Designing a nanobody against a cyclophilin-like domain

This site on a cyclophilin-like domain-containing protein from the Terrabacteria group poses a problem of mixed chemistry. Aliphatic and aromatic side chains lie among acidic ones, so a binder has to cover greasy surface while leaving charged groups with either water or a polar partner.

Target sequence: MRLRVVIGDTTLTGRLFDNATARDLASQLPMTLTFGDLHGVEKGAPLPRKLSVDGMPAGDDPQVGDLGYWAPDGNLVLYYGDVAYWNGIMRIGHLDGDMDALATLSGDFSATVELVG

Starting nanobody (VHH) sequence: QVQLVESGGGLVQAGGSLRLSCAASGSTSRLFIMGWYRQAPGKQRELVAAIMSKGKTKYADSVKGRFTISRGNAKNTVYLQMNSLSVEDTAVYYCAALEYGSGYGLSDPDDYDYWGQGTQVTVSS

Modelled complex:
């Protein structure tokens, strides 16, 4: 299942994994969300509701480029730095290419998350 | 549930060095970022340096090359080595800590969950 994240003139593409949390997100797309930055390692945006975590591990150590879900607060997360393992991180997808576009954004930004095709 | 205690402040002559320590106690397992802020009289509190759980660091431009933040062996203690001090470094220095997932602001002190009481650093000419 392919998705894209549209930030102004920039489009990031990627895929959703085959898991319950990713499927629950997909059922609500498209969405326009406001992302903030966590100290140069991730961009996060609150979702309108919490997602299912059925069958998900307790936590994960996301890779750079992963799309994640922070279960305690119900946030969609774009990982572009090294974060470590935390309980409550759900890995739900992965963005193509390098994350330079995310690394150069400063401040809050609006993005549209949508399925492709 | 987390208490931060600073130490190592004091009076030092310009060109000198000091090492600040901050010890965290309590429910520290979720601490992601620890760092140092400072506030001079009449000025806003500003970031000095921060260190993440995996060791990535961030410094204010005014202290780059002179100050070094590091983490102790137990990872609940951070240090600030301050070299080549000048009178402009005179301030109260505060330790701060952030739990993972609690803030989405770049260098914003309001994002930090816990604060120490501060330690005075005074640099004389």
């Amino acid at each position: 299942m392919r998705l894209r994240v549209v930030i102004g003139d920039t489009t990031l593409t990627g895929r959703l994994f085959d898991n319950a949390t990713a499927r629950d997100l997909a059922s609500q797309l498209p969405m326009t969300l406001t992302f903030g930055d966590l100290h140069g390692v991730e961009k996060g945006a609150p979702l309108p509701r919490k997602l299912s975590v059925d069958g998900m591990p307790a936590g994960d150590d996301p890779q750079v480029g992963d799309l994640g879900y922070w279960a305690p607060d119900g946030n969609l997360v774009l990982y572009y730095g090294d974060v470590a393992y935390w309980n409550g991180i759900m890995r739900i997808g992965h963005l193509d290419g390098d994350m330079d576009a995310l690394a150069t954004l400063s401040g809050d930004f609006s993005a549209t998350v949508e399925l492709v095709g | 549930q987390v208490q931060l205690v600073e130490s190592g402040g004091g009076l030092v002559q310009a060109g000198g060095s000091l090492r600040l320590s901050c010890a965290a106690s309590g429910s520290t397992s979720r601490l992601f970022i620890m760092g140092w802020y400072r506030q001079a009289p009449g000025k806003q509190r500003e970031l000095v340096a921060a260190i993440m759980s995996k060791g990535k660091t961030k410094y204010a431009d005014s202290v780059k090359g002179r100050f070094t933040i590091s983490r102790g062996n137990a990872k609940n203690t951070v240090y600030l080595q301050m070299n080549s001090l000048s009178v402009e470094d005179t301030a109260v220095y505060y330790c701060a800590a952030l739990e993972y997932g609690s803030g989405y602001g770049l260098s914003d002190p309001d994002d930090y969950d816990y604060w120490g009481q501060g330690t005075q650093v005074t640099v004389s000419s």

All structures and effects on binding are a computational model's presumably reasonable guesses, and none has been measured. Each mutant is made from the best design so far, called the reference, and compared with it. Mutations are always in the binder, and numbering runs sequentially along each chain, without an antibody scheme. The first reference is the starting nanobody, which has no reliable pose on the target and so no contacts that can be assigned.

Q: With glutamine in place of Ile33 in CDR1 and phenylalanine in place of Ser53 in CDR2, is the mutant a stronger or weaker binder than the reference?

A: Neither; it is predicted to be about on par. One loop gains a polar group and the other an aromatic ring, but the pose remains uncertain and the reference stays.

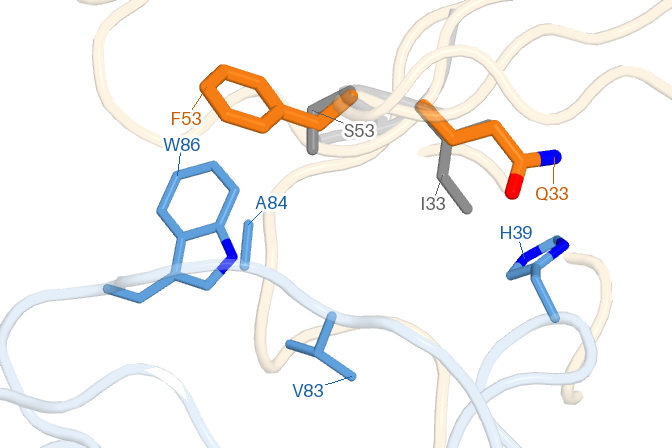
Gln33 and Phe53 are shown with target His39, Val83, Ala84 and Trp86, with old side chains gray, new ones orange and target residues blue. Here and below, any dashes link polar atoms that lie close in one sampled model; the discussion ignores those that don't recur across predictions.

Q: Could tyrosine in place of Gly101 in CDR3 boost binding?

A: No, it is expected to reduce binding. Tyrosine may restrict a loop shape that glycine allows, though there is no dependable pose to check this against.

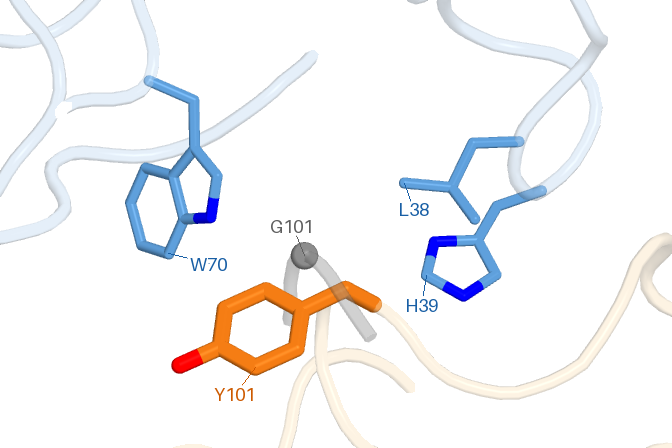
Tyrosine in place of Gly101 is shown with target Leu38, His39 and Trp70.

Q: True or false: with valine in place of Arg30 in CDR1 and isoleucine in place of Tyr100 in CDR3, the mutant binds less tightly than the reference.

A: True, in the prediction. A charge and an aromatic ring give way to branched hydrocarbons. The complex stays unresolved, and neither mutation can be singled out.

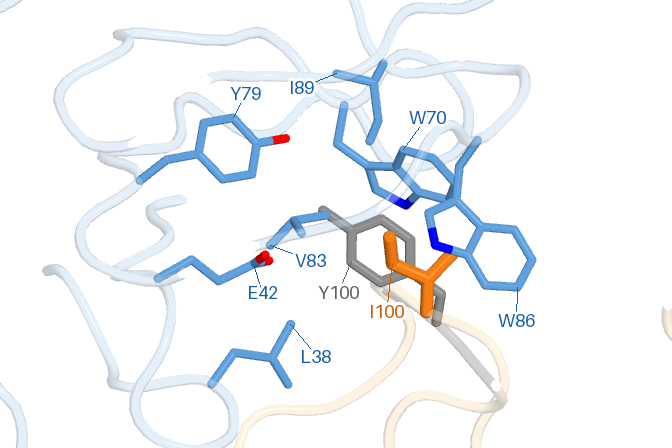
Isoleucine in place of Tyr100 is shown with target residues including Glu42, Trp70 and Trp86.

Q: Is binding increased, decreased or unchanged by arginine in place of Tyr100 and phenylalanine in place of Tyr104, both in CDR3?

A: Decreased, as computed. A positive charge might seem to suit an acidic site, but adding one here, while removing a hydroxyl at 104, yields no credible pose.

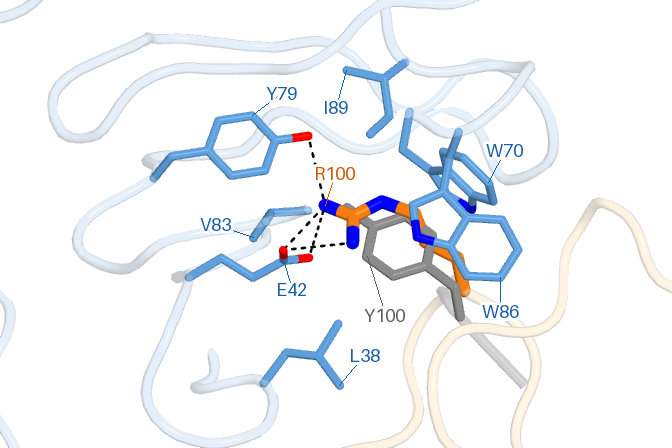
Arginine in place of Tyr100 is shown with target residues including Leu38, Glu42 and Tyr79.

Q: Does histidine in place of Met52 in CDR2 make a stronger or weaker binder?

A: Neither; modelled binding is roughly level. Trading a flexible thioether for a polar ring leaves the placement unsettled, and methionine is retained.

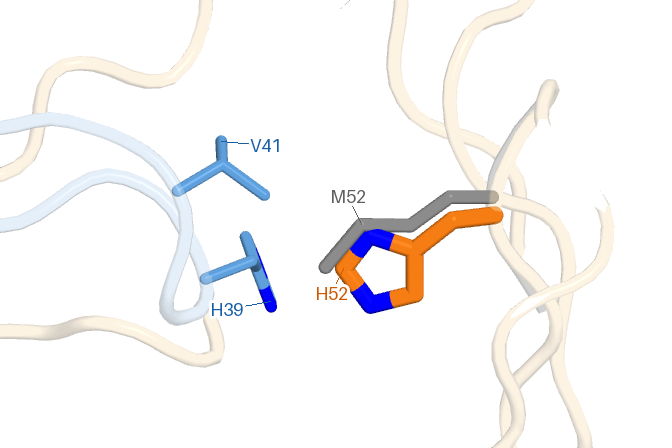
Histidine in place of Met52 is shown with target His39 and Val41.

Q: Could tyrosine in place of Lys54 in CDR2, with arginine in place of Tyr100 in CDR3, strengthen binding?

A: No, predicted binding falls. In effect, a positive charge and a tyrosine trade loops, and no trustworthy contacts explain the loss.

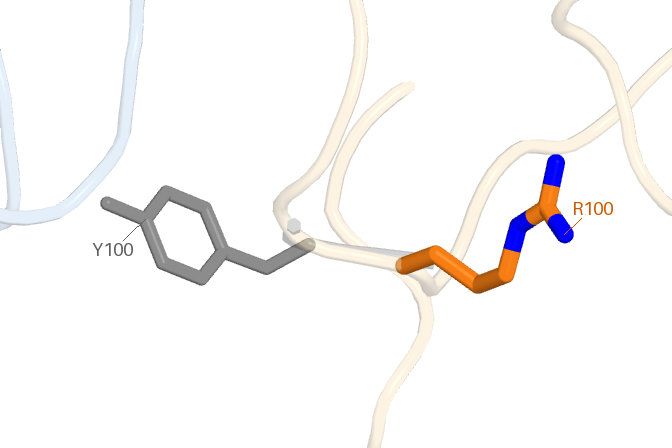
Arginine in place of Tyr100 is shown with the old binder laid onto the new pose and no target residue near enough to draw.

Q: True or false: isoleucine in place of Ser29 and histidine in place of Ile33, both in CDR1, loosen binding.

A: True, binding is expected to be looser. Hydrophobic bulk moves along the loop, but without a settled pose the cause remains open.

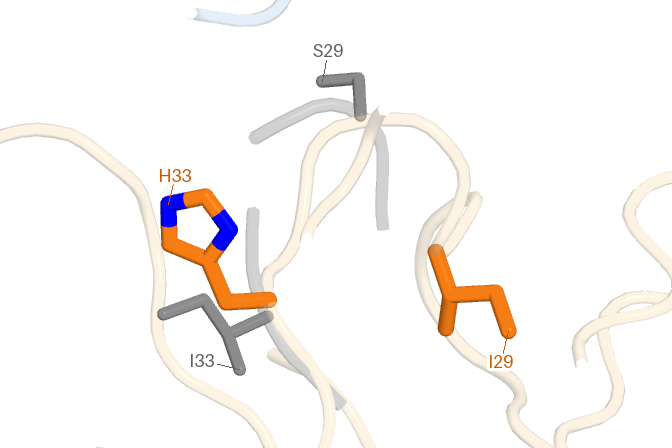
Ile29 and His33 are shown with the old binder laid onto the new pose and no target residue near enough to draw.

Q: Classify binding as increased, decreased or unchanged with leucine in place of Phe32 in CDR1 and phenylalanine in place of Leu98 in CDR3.

A: Essentially unchanged, by prediction. Both positions stay hydrophobic, but a tie between two uncertain poses says little about what either needs. Neither mutation is kept.

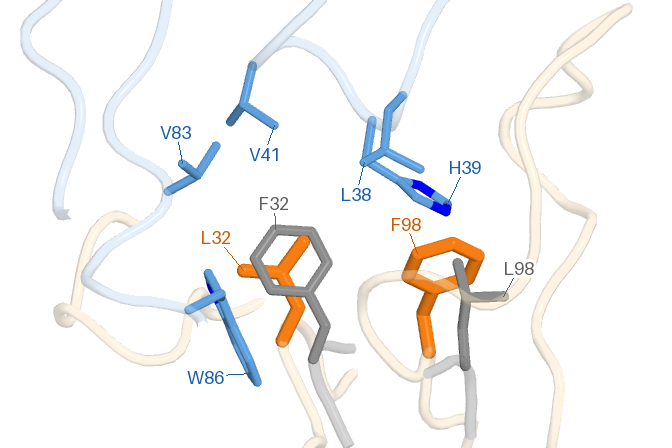
Leu32 and Phe98 are shown with target Leu38, His39, Val41, Val83 and Trp86.

Q: Is the mutant with asparagine in place of Tyr100 in CDR3 a stronger or weaker binder?

A: Weaker, as modelled. The pose is still unreliable, but this single mutation suggests that a small amide cannot supply what the large ring offers. The starting nanobody remains the reference.

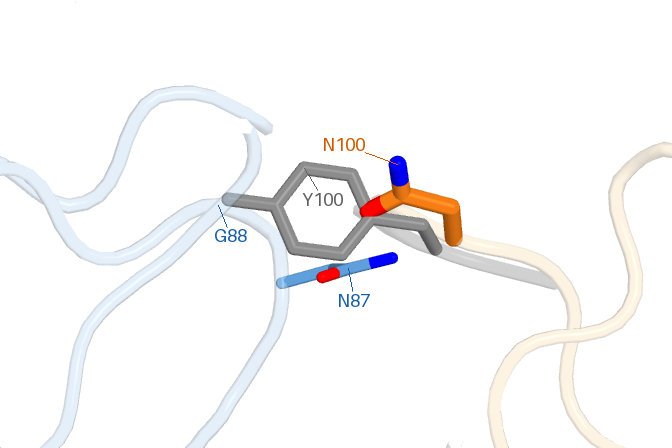
Asparagine in place of Tyr100 is shown with target Asn87 and Gly88, with the old binder laid onto the new pose.

Q: Could arginine in place of Lys54 and asparagine in place of Lys58, both in CDR2, boost binding?

A: Yes, predicted binding improves, and a well-defined pose appears. Arg54 forms salt bridges with target Asp61 and Asp82 and lies against Asp82 and Ala84, while Asn58 makes no lasting contact. Arginine's broad guanidinium group may span the carboxylates better than lysine's amine, although the two mutations are not tested apart. Both enter the new reference.

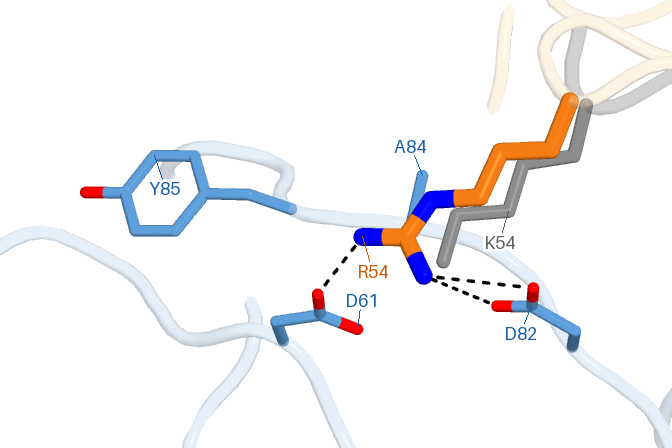
Arginine in place of Lys54 is shown with target Asp61, Asp82, Ala84 and Tyr85.

Q: This mutant has glutamate in place of Leu31 in CDR1 and isoleucine in place of Tyr100. In the reference, Leu31 grazes target Trp86. Tyr100 nestles among target Leu38, Glu42, Trp70, Val83, Trp86 and Ile89 and hydrogen-bonds to Glu42 and Tyr79. True or false: the mutant binds less tightly.

A: True, and by a wide predicted margin, with the defined pose lost. Isoleucine is greasy but lacks both the flat ring and the hydroxyl that this pocket appears to use. A new negative charge near an acidic surface may add to the damage.

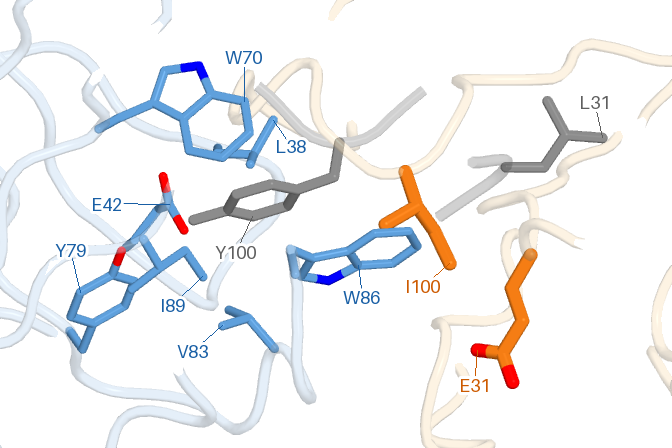
Ile100 and Glu31 are shown on the earlier design's pose, with target residues including Glu42, Tyr79 and Trp86.

Q: Consider isoleucine in place of Ser53 in CDR2 and aspartate in place of Leu106 in CDR3. Ser53 only brushes target Ala84 and Trp86, and Leu106 just reaches target Asp108. Is binding increased, decreased or unchanged?

A: Greatly increased, as computed. Ile53 rests against target Trp86, plausibly covering the indole ring better than a small, polar serine can. Asp106 has only a glancing contact with target Gly107, which explains little, though removing a mostly unused leucine could help. The credit cannot be divided, and both mutations are carried forward.

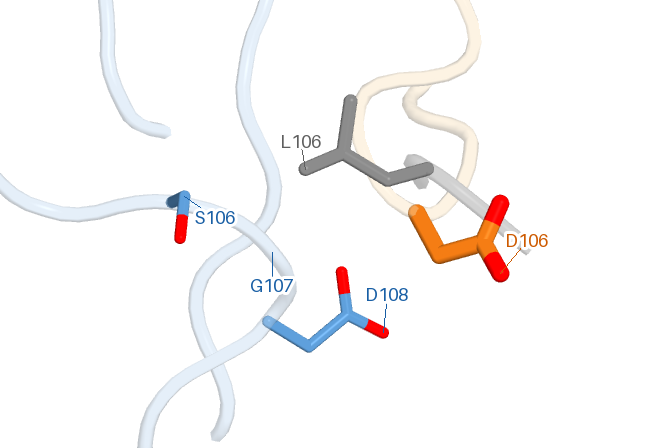
Aspartate in place of binder Leu106 is shown with target Ser106, Gly107 and Asp108.

Q: Take leucine in place of Tyr100 and tyrosine in place of Gly105, both in CDR3. Tyr100 occupies its pocket as before, and Gly105 lightly touches target Asp37. Is the mutant a stronger or weaker binder?

A: Far weaker, in the prediction, with no dependable pose. Leucine's side chain cannot hydrogen-bond to target Glu42 or Tyr79, and a ring at 105 may crowd the strand bearing Asp37. Either or both could be responsible.

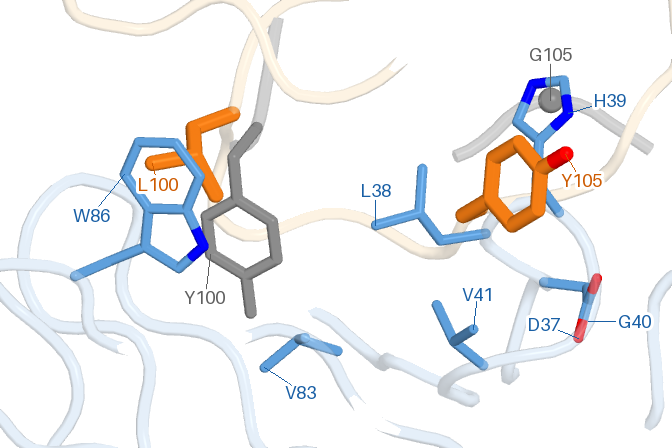
Leu100 and Tyr105 are shown on the earlier design's pose, with target residues including Asp37, Leu38 and Trp86.

Q: Could histidine in place of Tyr100, in the same pocket, and alanine in place of Gly105, beside target Asp37, improve binding?

A: No, modelled binding drops sharply and the pose again becomes uncertain. Histidine is aromatic and polar, but probably too short to fill the pocket and reach tyrosine's partners. The added methyl group at 105 may also carry a cost.

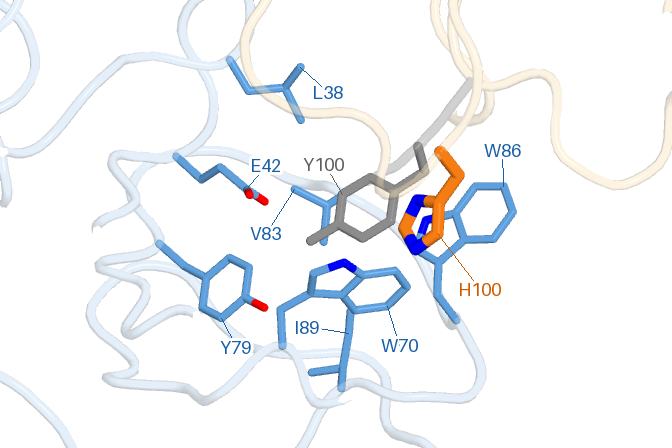
Histidine in place of Tyr100 is shown on the earlier design's pose, with target residues including Glu42, Trp70 and Tyr79.

Q: Here CDR3 has asparagine in place of Tyr104 and serine in place of Pro109. Tyr104 lies across target Gly36, Asp37, Leu38, Glu42 and Gly44 and hydrogen-bonds to Glu42, while Pro109 has no persistent target contact. True or false: binding loosens.

A: True, it is predicted to loosen. Asn104 only skims target Asp37 and Leu38, without the hydrogen bond, and Ser109 finds no steady partner. Binder Phe32 and Tyr100 also lose their packing against target Leu38. The ring at 104 probably both covers the flat, glycine-lined surface and steadies its neighbours, though losing proline may relax the loop too.

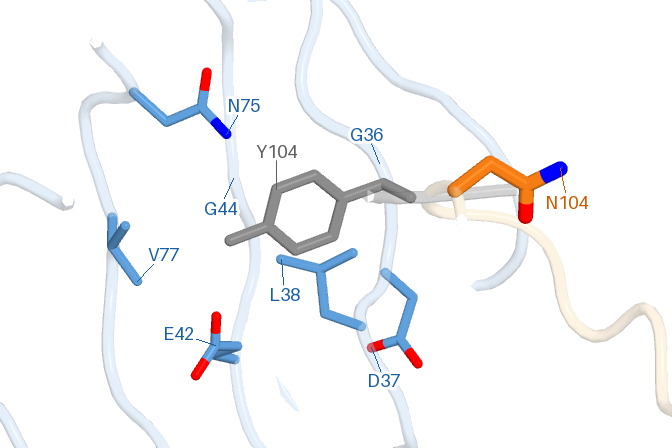
Asparagine in place of Tyr104 is shown with target residues including Gly36, Asp37, Leu38, Glu42 and Gly44.

Q: Consider serine in place of Met52, a CDR2 residue that leans on target Val41. Is binding increased, decreased or unchanged?

A: Increased, by prediction. Ser52 itself hardly reaches target His39, but binder Lys56 now settles against His39 and Val41 and makes a backbone hydrogen bond to His39. The smaller residue seems to let the loop move closer. This apparently outweighs losing the salt bridge from Arg54 to target Asp61 and the contact of binder Tyr112 with target His39. The mutant becomes the reference.

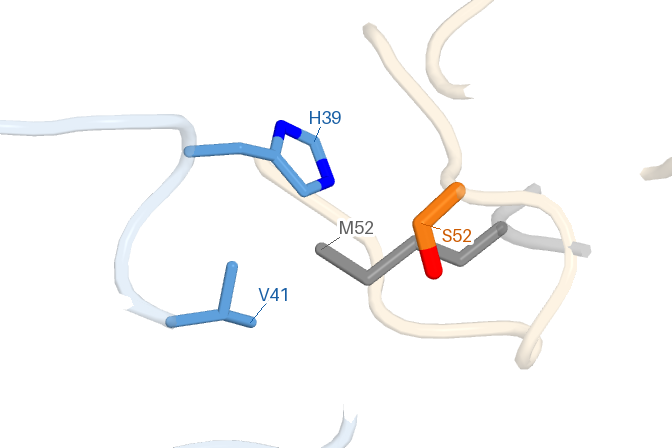
Serine in place of Met52 is shown with target His39 and Val41.

Q: This mutant has valine in place of Phe32 in CDR1 and histidine in place of Ser52. Phe32 presses against target Leu38, Val41, Val83 and Trp86, and Ser52 grazes target His39. Is it a stronger or weaker binder?

A: Much weaker, as computed. Of phenylalanine's partners, Val32 keeps only Trp86. His52 meets target Val41 and Val83, and binder Tyr112 gains a hydrogen bond to target His39, but Lys56 loses both its hydrogen bond and its packing there. Poorer hydrophobic coverage and renewed bulk in CDR2 are both plausible causes. Histidine at 52 earlier ties with methionine, but in a design without a settled pose.

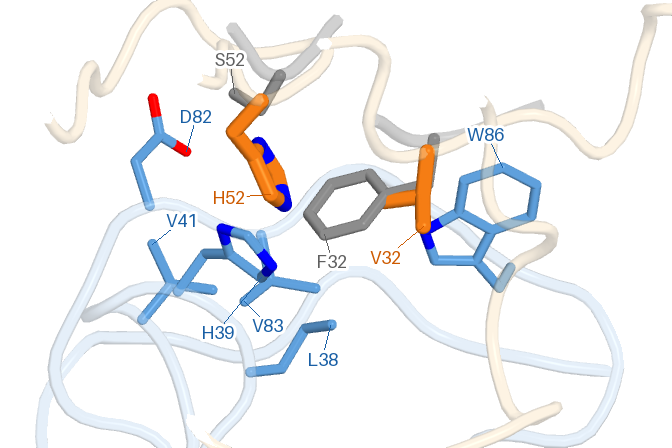
Val32 and His52 are shown with target residues including Leu38, His39, Val41, Val83 and Trp86.

Q: Could valine in place of Tyr100, which fills the hydrophobic pocket and hydrogen-bonds to target Glu42 and Tyr79, boost binding?

A: No, binding is expected to fall steeply, and no reliable pose survives. Here the loss belongs to position 100 alone. Valine presumably leaves the pocket underfilled and its polar groups unpaired.

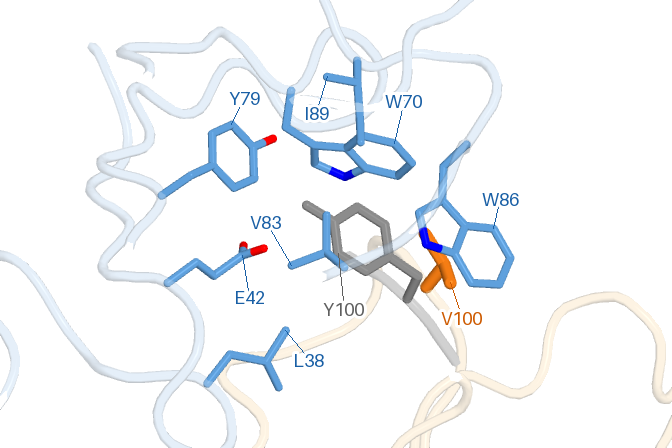
Valine in place of Tyr100 is shown on the earlier design's pose, with target residues including Glu42, Trp70, Tyr79 and Ile89.

The best design overall has serine in place of Met52, isoleucine in place of Ser53, arginine in place of Lys54, asparagine in place of Lys58 and aspartate in place of Leu106. It is predicted to bind far better than the starting nanobody, through a confidently modelled interface.

Final sequence: QVQLVESGGGLVQAGGSLRLSCAASGSTSRLFIMGWYRQAPGKQRELVAAISIRGKTNYADSVKGRFTISRGNAKNTVYLQMNSLSVEDTAVYYCAALEYGSGYGDSDPDDYDYWGQGTQVTVSS

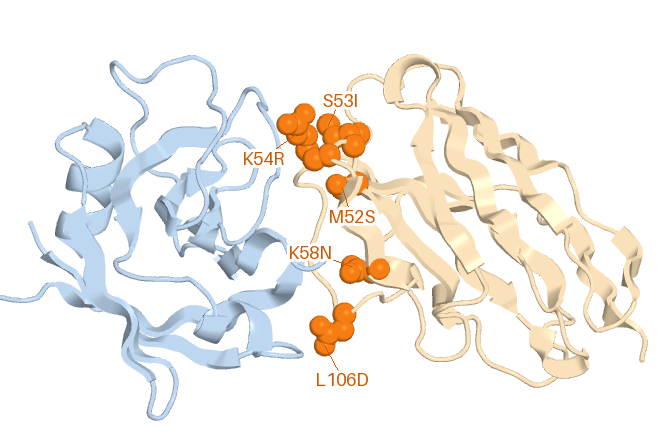
The final complex is shown with the target pale blue, the binder pale orange and the side chains that differ from the start as orange spheres.

The predictions favor a binder built around aromatic side chains. Tyr100 fills the target's hydrophobic pocket while pairing with its Glu42 and Tyr79, and Tyr104 covers the adjoining strands and also bonds to Glu42. Phe32 spans target Leu38, Val41, Val83 and Trp86. Beside these rings, Gly105 makes a backbone-to-backbone hydrogen bond with target Asp37, so keeping it small looks prudent.

Around that core, the predictions favor a small residue at 52 and, on the evidence of paired mutations, a hydrophobic one at 53 against target Trp86 and arginine at 54 against target Asp82. Target His39 is held by packing from binder Ile33, Lys56 and Asn58, with hydrogen bonds from the latter two. They argue against bulk at 52 and against shrinking the side chains at 32 or 104 once the interface has formed. Above all, they argue against replacing Tyr100, since every mutant lacking it is computed to bind worse.